The target is a DNA recombinase from Erysipelotrichales.

Target sequence: MTTENSVIVGYARVSSRDQNLDRQIMQLLPLITNERYLFQDKQSGRNFDRPEYQRMKDFLRRGDTLIICSLDRLGRNATEMEKEWKELTDRGIYLRVLDMPILDTKPGQDTMNQLVSKVVFDLLSYIAQMEREKIRERQREGIAAAKKAGRPTGRPRIEFPKNWAEIIKQYESGDITAQKAQQDLNLKPGTFYNLLRRYRKR

Starting binder sequence: DEKFFKKLLIAFVKKFAKEHKLSKKEEKKLFRVLNRNFDSIEALVYLYVKNNKGEENFEKYVLKFLKSLFDGLGSFFFKFLQ

Predicted complex (target, then binder):
């Protein structure tokens, strides 16, 4: 239900380029109800917190309109964009996306809004699935490359201690016991015999 | 005409898959998603044509709609899958 008291809210988010933020603001200001309904986040380094986005979501009420310049203002990846789109539209918030006006939802156009939301949701789900599959594929390729290089997956190969040759010479000549050799090398018995086996196969 | 719209949709999917180097599996999945939404997309085009009566014919508006949709999808693909 659209009320006479509904408002039009704008959200902008930029990384470190001030010029891009100014452009978003210039596009949004003429379209929002009041300049105080413009919420802005600046990404600082690797900090992806968006406190103004959360304040904006708390401010929004059923029947309000949110205007953003691009759909990617809703999230860092397709999964987040999908979640935010669904949450906002389920709450009865109308969305306008300036670089894709075909995605706009509007008060009093329930049939059109439902069709838009269905298409957007399915497309975002497709992109989210592809994103997850590409991440999995890269992980498999990294594991396969490690196996081809002869490196143990997830476990580094134990190196011979610096004093290995000296202590093993004493051990094999009978001068010290296996227990003494393990102590001098600072090795557990299993590691000691594992390294000894490797050494003798040389 | 429904046949015209469907042929054009298929052509856009194939062009998109080639441009973004989608696997055959990824392309087939995209086609299924868009085919599942065919009635919704067609309804959206009819509503947009109704709202713009007297300016453009149906075929021109279908092309404009599909270009806008796939340009947006390509933007997301570039941002999130590169």
């Amino acid at each position: 239900m659209t009320t006479e008291n509904s408002v039009i809210v704008g959200y902008a988010r930029v990384s470190s380029r001030d010029q891009n933020l100014d452009r978003q603001i210039m596009q949004l200001l003429p379209l929002i109800t009041n300049e105080r309904y413009l919420f802005q986040d600046k990404q600082s380094g690797r900090n992806f917190d968006r406190p103004e986005y959360q304040r904006m979501k708390d401010f929004l009420r059923r029947g309000d309109t949110l205007i953003i310049c691009s759909l990617d203002r809703l999230g860092r990846n397709a999964t987040e964009m999908e979640k935010e789109w669904k949450e906002l539209t389920d709450r009865g918030i109308y969305l306008r996306v300036l670089d894709m006006p075909i995605l706009d939802t509007k008060p009093g156009q329930d049939t059109m809004n439902q069709l838009v939301s269905k298409v957007v949701f399915d497309l975002l789900s497709y992109i989210a699935q592809m994103e997850r599959e590409k991440i999995r594929e890269r992980q498999r390729e990294g594991i396969a490359a490690a196996k081809k290089a002869g490196r143990p997956t997830g476990r580094p190969r134990i190196e011979f201690p610096k004093n290995w040759a000296e202590i093993i010479k004493q051990y094999e000549s009978g001068d010290i016991t296996a227990q003494k050799a393990q102590q001098d090398l600072n090795l557990k018995p299993g590691t000691f015999y594992n390294l000894l086996r490797r050494y003798r196969k040389r | 005409d429904e046949k015209f719209f469907k042929k054009l949709l298929i052509a856009f999917v194939k062009k998109f898959a080639k441009e973004h180097k989608l696997s055959k599996k990824e392309e087939k999945k995209l086609f299924r998603v868009l085919n599942r939404n065919f009635d919704s997309i067609e309804a959206l085009v009819y509503l947009y044509v109704k709202n713009n009566k007297g300016e453009e014919n149906f075929e021109k508006y279908v092309l404009k709609f599909l270009k806008s949709l796939f340009d947006g999808l390509g933007s997301f693909f570039f941002k999130f899958l590169q």

Every structure and binding effect described here is computed, and none has been measured.

## Mutant 1: L44I

L44I, in the binder's second helix, makes predicted binding stronger. The leucine rests against target L115 and V116; isoleucine keeps both and also reaches M112, so its branching probably fits this hydrophobic patch better. Elsewhere, binder L69 picks up target L123. This mutant becomes the template, the design on which further substitutions are made.

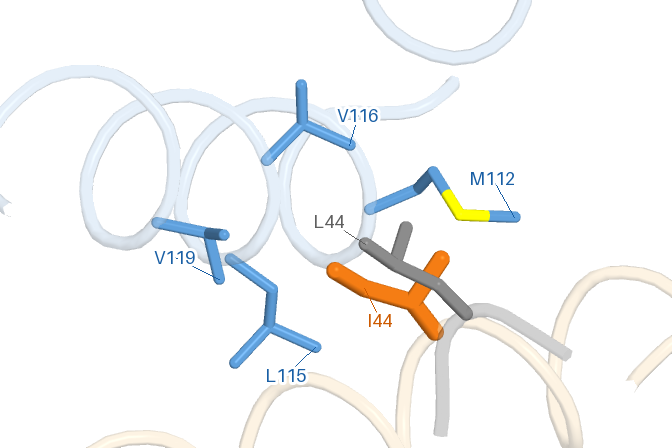
L44I, with the old side chain in gray, the new one in orange, and target M112, L115, V116 and V119 in blue. Each close-up shows one of several predicted models, with close polar atoms joined by dashes; only those that persist from model to model count as bonds in the text.

## Mutant 2: G72E

With G72E, in the third helix, predicted binding is much weaker. The glycine only grazes target M100, and the mutant cannot be placed reliably on the target. A likely reason is that glutamate brings bulk and charge into a tight, nonpolar spot. Glycine stays.

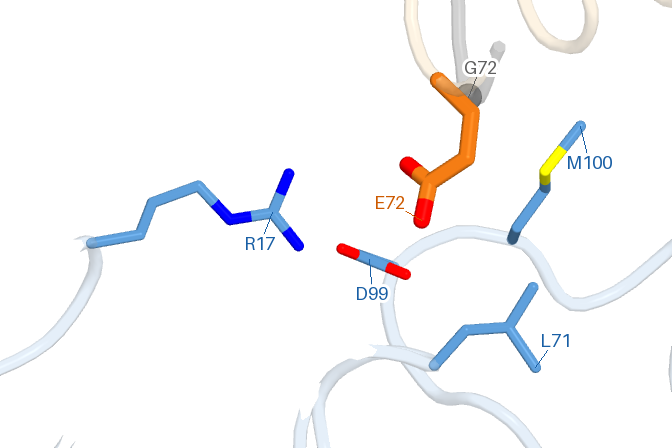
G72E beside target R17, L71, D99 and M100.

## Mutant 3: L30I/F80Y

The pair L30I/F80Y weakens predicted binding sharply and is dropped. In the template, binder L30 on the second helix lies against target Y126, while binder F80 on the third meets target D72, R76, N77 and M81. The mutant gives no dependable complex, so the altered branching and the added hydroxyl both remain suspects.

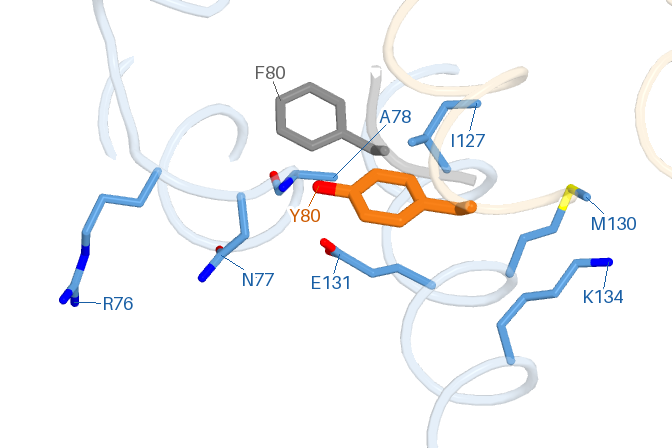
F80Y, overlaid on the template's pose, with target R76, N77, A78, I127 and E131 among its neighbors.

## Mutant 4: R36Y

Predicted binding is far weaker for R36Y. The arginine, on the second helix, forms a salt bridge with target D122, which a neutral tyrosine cannot reproduce. Losing that charge pair is a plausible cause, although the mutant's placement is too uncertain to confirm it. The template keeps R36.

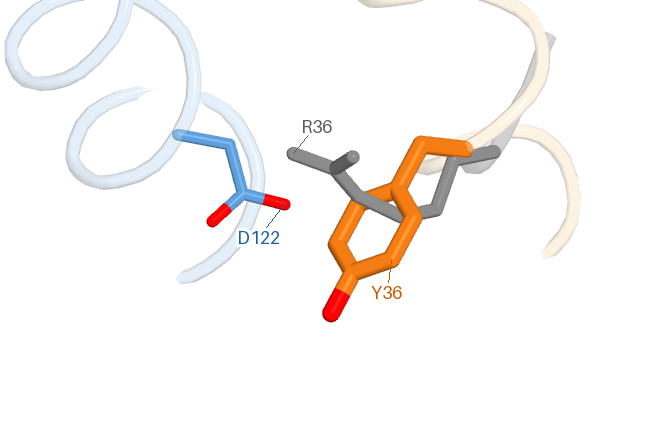
R36Y and target D122, with the mutant superposed on the template's pose.

## Mutant 5: L30F/R36S

L30F/R36S also gives much weaker predicted binding and is discarded. Phenylalanine puts a bulky ring where leucine met target Y126, and serine has neither the reach nor the charge to replace the bridge to target D122. No trustworthy structure emerges. The result fits a need for binder R36, but either substitution could be responsible.

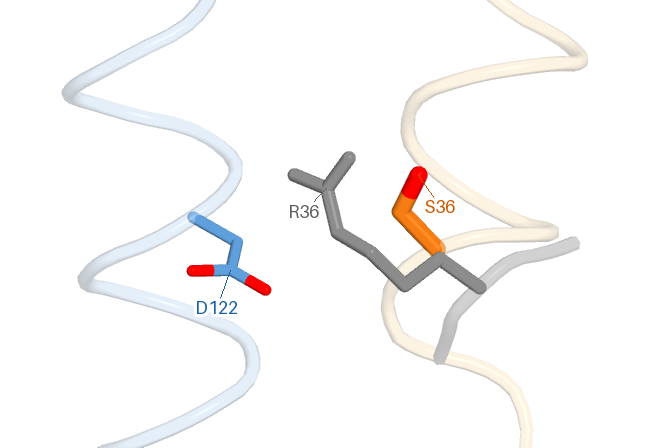
R36S, laid onto the template's pose, opposite target D122.

## Mutant 6: I44R

I44R leaves predicted binding far weaker. The binder's isoleucine sits among target M112, L115 and V116, none of which can compensate a buried charge. That mismatch probably explains why the arginine mutant finds no convincing way to dock. I44 is retained.

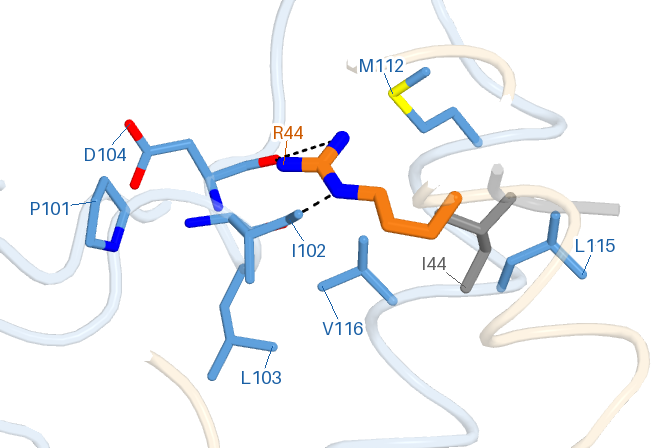
I44R near target I102, L103, M112, L115 and V116.

## Mutant 7: L30E/L34F/Y48W

Three substitutions along the second helix, L30E/L34F/Y48W, greatly weaken predicted binding. In the template, binder L30 contacts target Y126, binder L34 contacts target L123, and binder Y48 just brushes target M112. A new charge on this nonpolar face or crowding by the larger rings could each do harm, and without a reliable complex they cannot be told apart. None is kept.

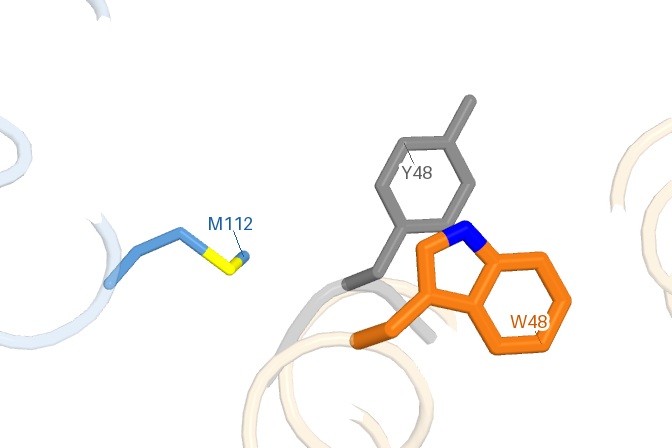
Y48W beside target M112, with the mutant placed in the template's pose.

## Mutant 8: E26R

E26R leaves predicted binding about the same. Both residues, on the second helix, make a backbone hydrogen bond with target Y126 and lean on M130. Arginine adds salt bridges to target E133 and E137, but these bring no evident benefit, perhaps because water competes well for charges at the rim of an interface. The template keeps E26.

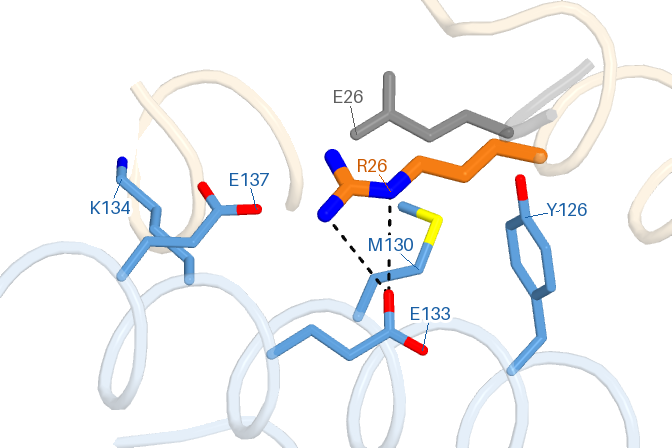
E26R with target Y126, M130, E133, K134 and E137.

## Mutant 9: S68R/L81Y

For S68R/L81Y, both in the third helix, predicted binding is much weaker. Binder S68 sits against target I102, and binder L81 against target M130 and E131. Both replacements are larger and might crowd those surfaces, but the mutant's position is poorly defined and the cause stays open. The template is unchanged.

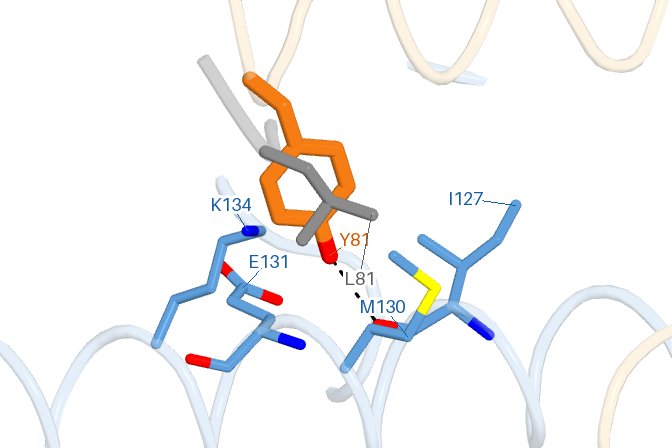
L81Y among target I127, M130, E131 and K134.

## Mutant 10: Y48L/L81V

Y48L/L81V strengthens predicted binding. Leucine settles onto target M112, which the tyrosine only skimmed. Valine keeps target M130 and trades E131 for K134, and the backbones of binder V81 and Q82 now hydrogen-bond to target R138. Binder K29 loses its salt bridge to target E133. Smaller aliphatic side chains may let the helices seat more closely, though the credit cannot be divided. Both substitutions join L44I in the template.

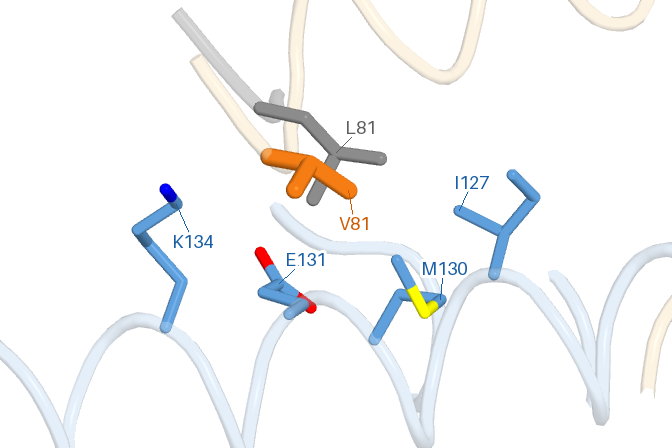
L81V against target I127, M130, E131 and K134.

## Mutant 11: E26Q/F78R/K79R

Predicted binding hardly moves with E26Q/F78R/K79R. Glutamine preserves the glutamate's contacts with target Y126 and M130, and binder position 78 has no lasting contact either way. Binder R79 keeps the lysine's hydrogen bond to target S70 and bridge to D72, adds a bridge to D99, and lies near the like charge of R17 instead of R73. The backbone bonds to target R138 disappear. Gains and losses may cancel, and nothing is carried forward.

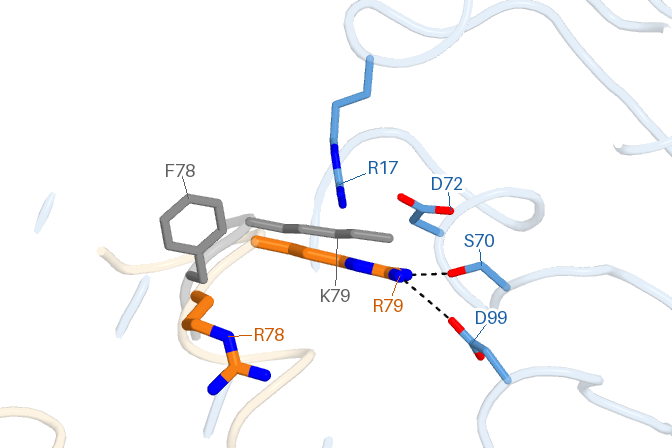
K79R and F78R, shown with target R17, S70, D72 and D99.

## Mutant 12: E26F/I41L/V81Y

E26F/I41L/V81Y gives weaker predicted binding and is set aside. Locally, little changes: binder F26 adds contact with target E133, binder L41 still meets target V119, and binder Y81 keeps target M130 and K134 but loses the backbone bond to R138. Elsewhere, binder K25 gains a bridge to target E133, while binder K29 loses its hydrogen bond to target Q129, and binder L69 and F77 come off target L123 and I127, respectively. This suggests a shift in seating that cannot be traced to one substitution.

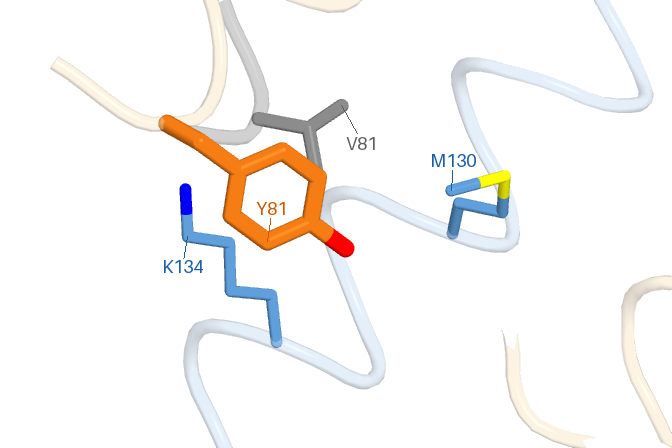
V81Y by target M130 and K134, with the template laid onto the mutant's pose.

## Mutant 13: L30I/F80Y

On the current template, L30I/F80Y again makes predicted binding far weaker. Isoleucine maintains the contact with target Y126. Tyrosine keeps target N77 and M81 but leaves D72, resting on R76 and hydrogen-bonding to its backbone. Binder V33 and L34 gain target L123, while binder K29 loses target Q129 and binder A43 loses target L115. Accommodating the hydroxyl may displace the ring, though the pair does not isolate that effect. Neither substitution is adopted.

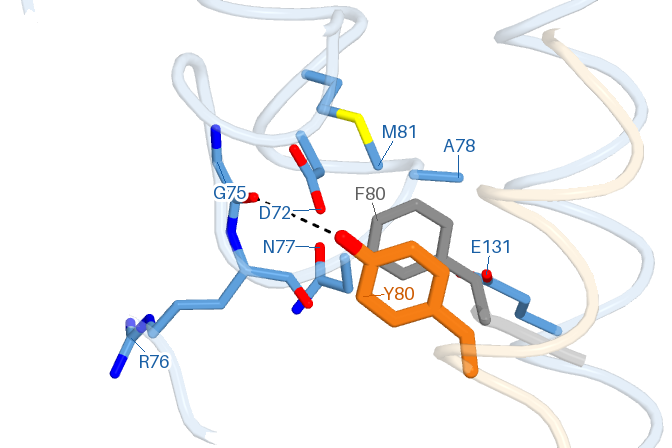
F80Y amid target D72, R76, N77, M81 and E131.

## Mutant 14: F80N

F80N alone weakens predicted binding severely. The phenylalanine covers target D72, N77 and M81, whereas asparagine makes only glancing contact with M81 and E131. Binder I41 also loses target V119, and binder K29 exchanges target Q129 for a bridge to E133. The ring seems to be an anchor that a small polar residue cannot replace, and F80 remains.

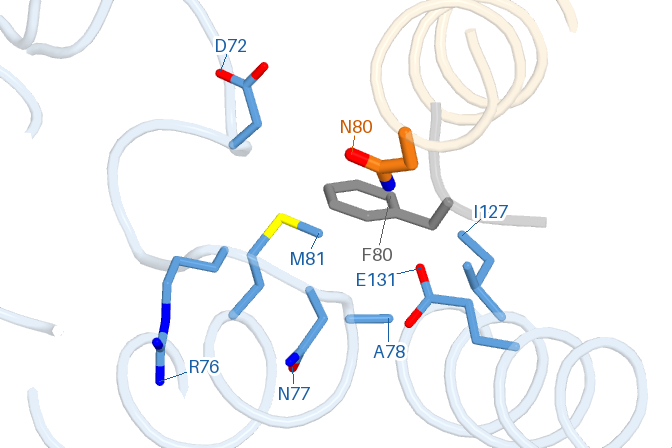
F80N with target D72, R76, N77, M81, I127 and E131.

## Mutant 15: L22M/F65K

Much weaker predicted binding follows from L22M/F65K. Binder L22, in a loop, scarcely reaches target Y126 and M130, while binder F65 on the third helix presses against target I102. Replacing that hydrophobic contact with a charge looks the likelier cause, but there is no credible complex or single mutant to settle it. The pair is dropped.

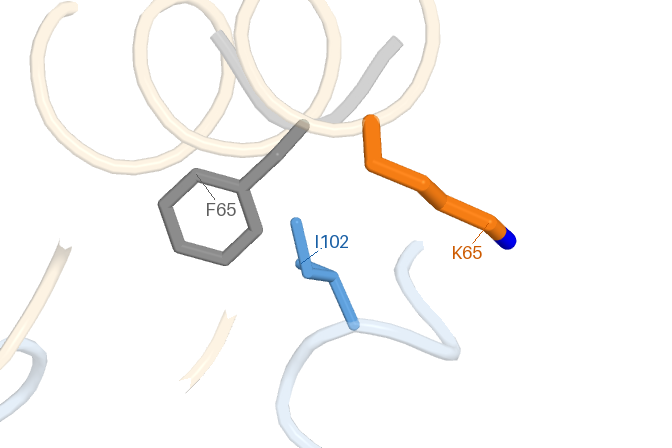
F65K, superposed on the template's pose, next to target I102.

## Mutant 16: S68G

S68G makes no real difference to predicted binding. The serine lies against target I102, and glycine nearly gives up that contact, which suggests this small side chain contributes little. The template retains serine.

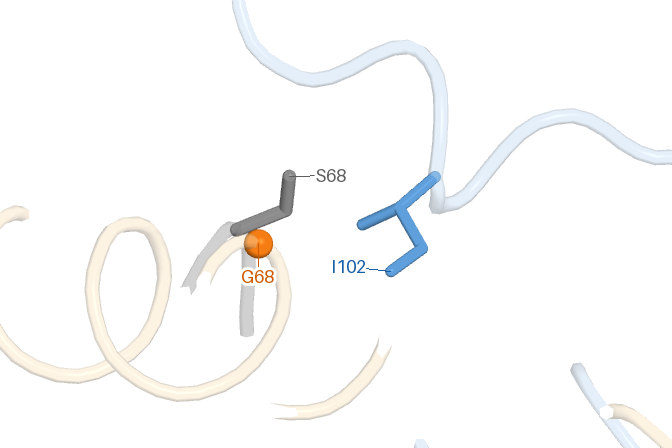
S68G opposite target I102.

## Mutant 17: L30I/V33I/L34M

With L30I/V33I/L34M, all on the second helix, predicted binding is stronger. Binder I30 holds on to target Y126. Binder I33 keeps target D122 and Y126 and extends to L123, and binder M34 makes full contact with that same leucine, which L34 only grazed in the template. Better filling around target L123 plausibly outweighs the loss of binder E26's backbone bond to target Y126 and binder K29's contacts with target Q129.

All three enter the template, with no way to credit one alone. Since L30I is tolerated here, F80Y becomes the likelier culprit in the earlier pair, although the neighbors of binder position 30 now differ.

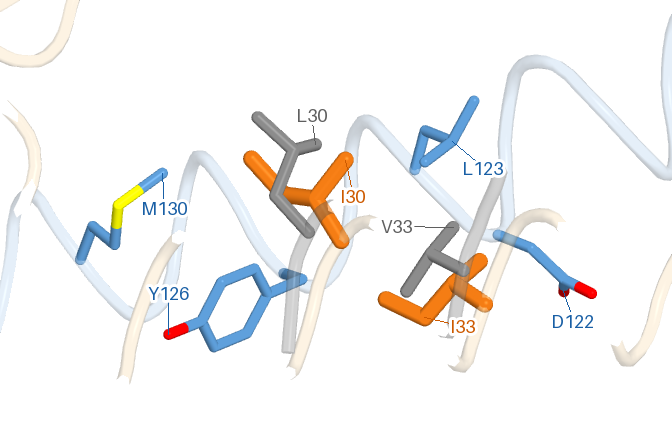
V33I and L30I facing target D122, L123, Y126 and M130.

## Mutant 18: K79R/F80N

K79R/F80N makes predicted binding much weaker and is not kept. In this template binder K79 bridges to target D99; arginine loses that partner and approaches the like charge of target R13. Asparagine gives up the ring's contacts with target D72 and M81, merely brushing E131 and R138. Binder L69, F76 and V81 also lose target I102, M100 and K134, respectively. Given its earlier effect alone, F80N may be enough to explain this.

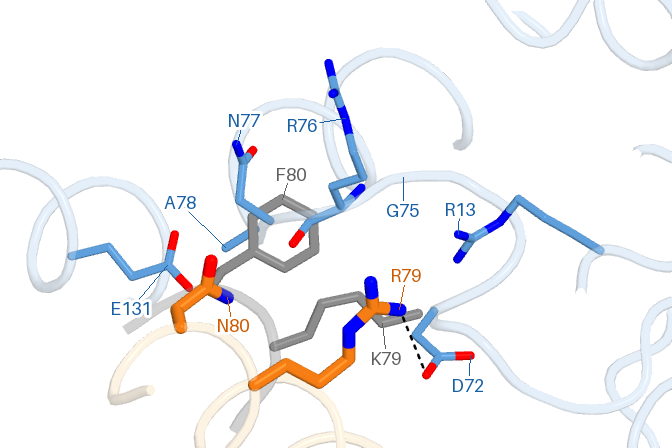
F80N and K79R near target R13, D72, R76, N77 and E131, with the template laid onto the mutant's pose.

## The final design

The best design is mutant 17, carrying L30I/V33I/L34M/L44I/Y48L/L81V. Its predicted binding is much stronger than that of the starting binder, and its interface is modelled with confidence.

Final binder sequence: DEKFFKKLLIAFVKKFAKEHKLSKKEEKKIFRIMNRNFDSIEAIVYLLVKNNKGEENFEKYVLKFLKSLFDGLGSFFFKFVQ

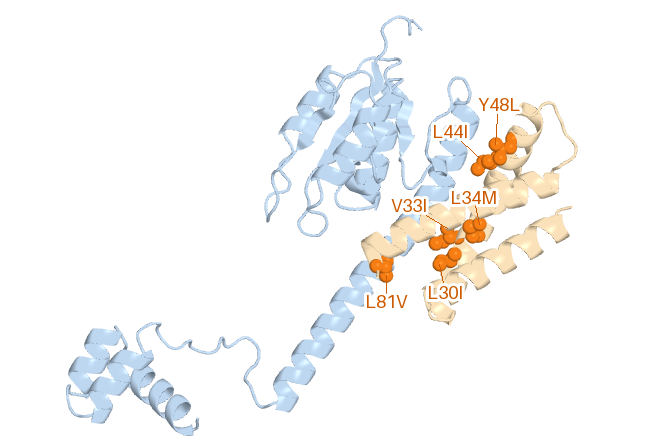
The whole final complex, with the target in pale blue, the binder in pale orange, and side chains that differ from the start as orange spheres.

## What this target wants

The predictions favor a closely fitted hydrophobic face across two binder helices, and every retained substitution installs an aliphatic residue or methionine. On the second helix, binder I44, L47 and L48 cover the patch around target M112, binder I41 meets target V119, and binder I30, I33 and M34 fill in around target L123 and Y126. On the third, binder F65, L69, L73, F76 and F77 span a nonpolar surface that includes target M100, I102, L124 and I127. Phenylalanine is favored at binder position 80, against target M81, and a compact valine suits position 81.

Among polar contacts, the predictions most clearly support keeping binder R36 opposite target D122. Binder N37 hydrogen-bonds to target K118 and D122, and binder K79 pairs with target D99, though neither is tested alone. Extra salt bridges from binder position 26 bring no predicted gain.

The predictions argue against arginine at binder position 44, glutamate in place of G72, and a small polar residue at 80. Less certainly, because they occur only in combinations, they also disfavor charges at binder positions 30 and 65 and tyrosine at 80 or 81.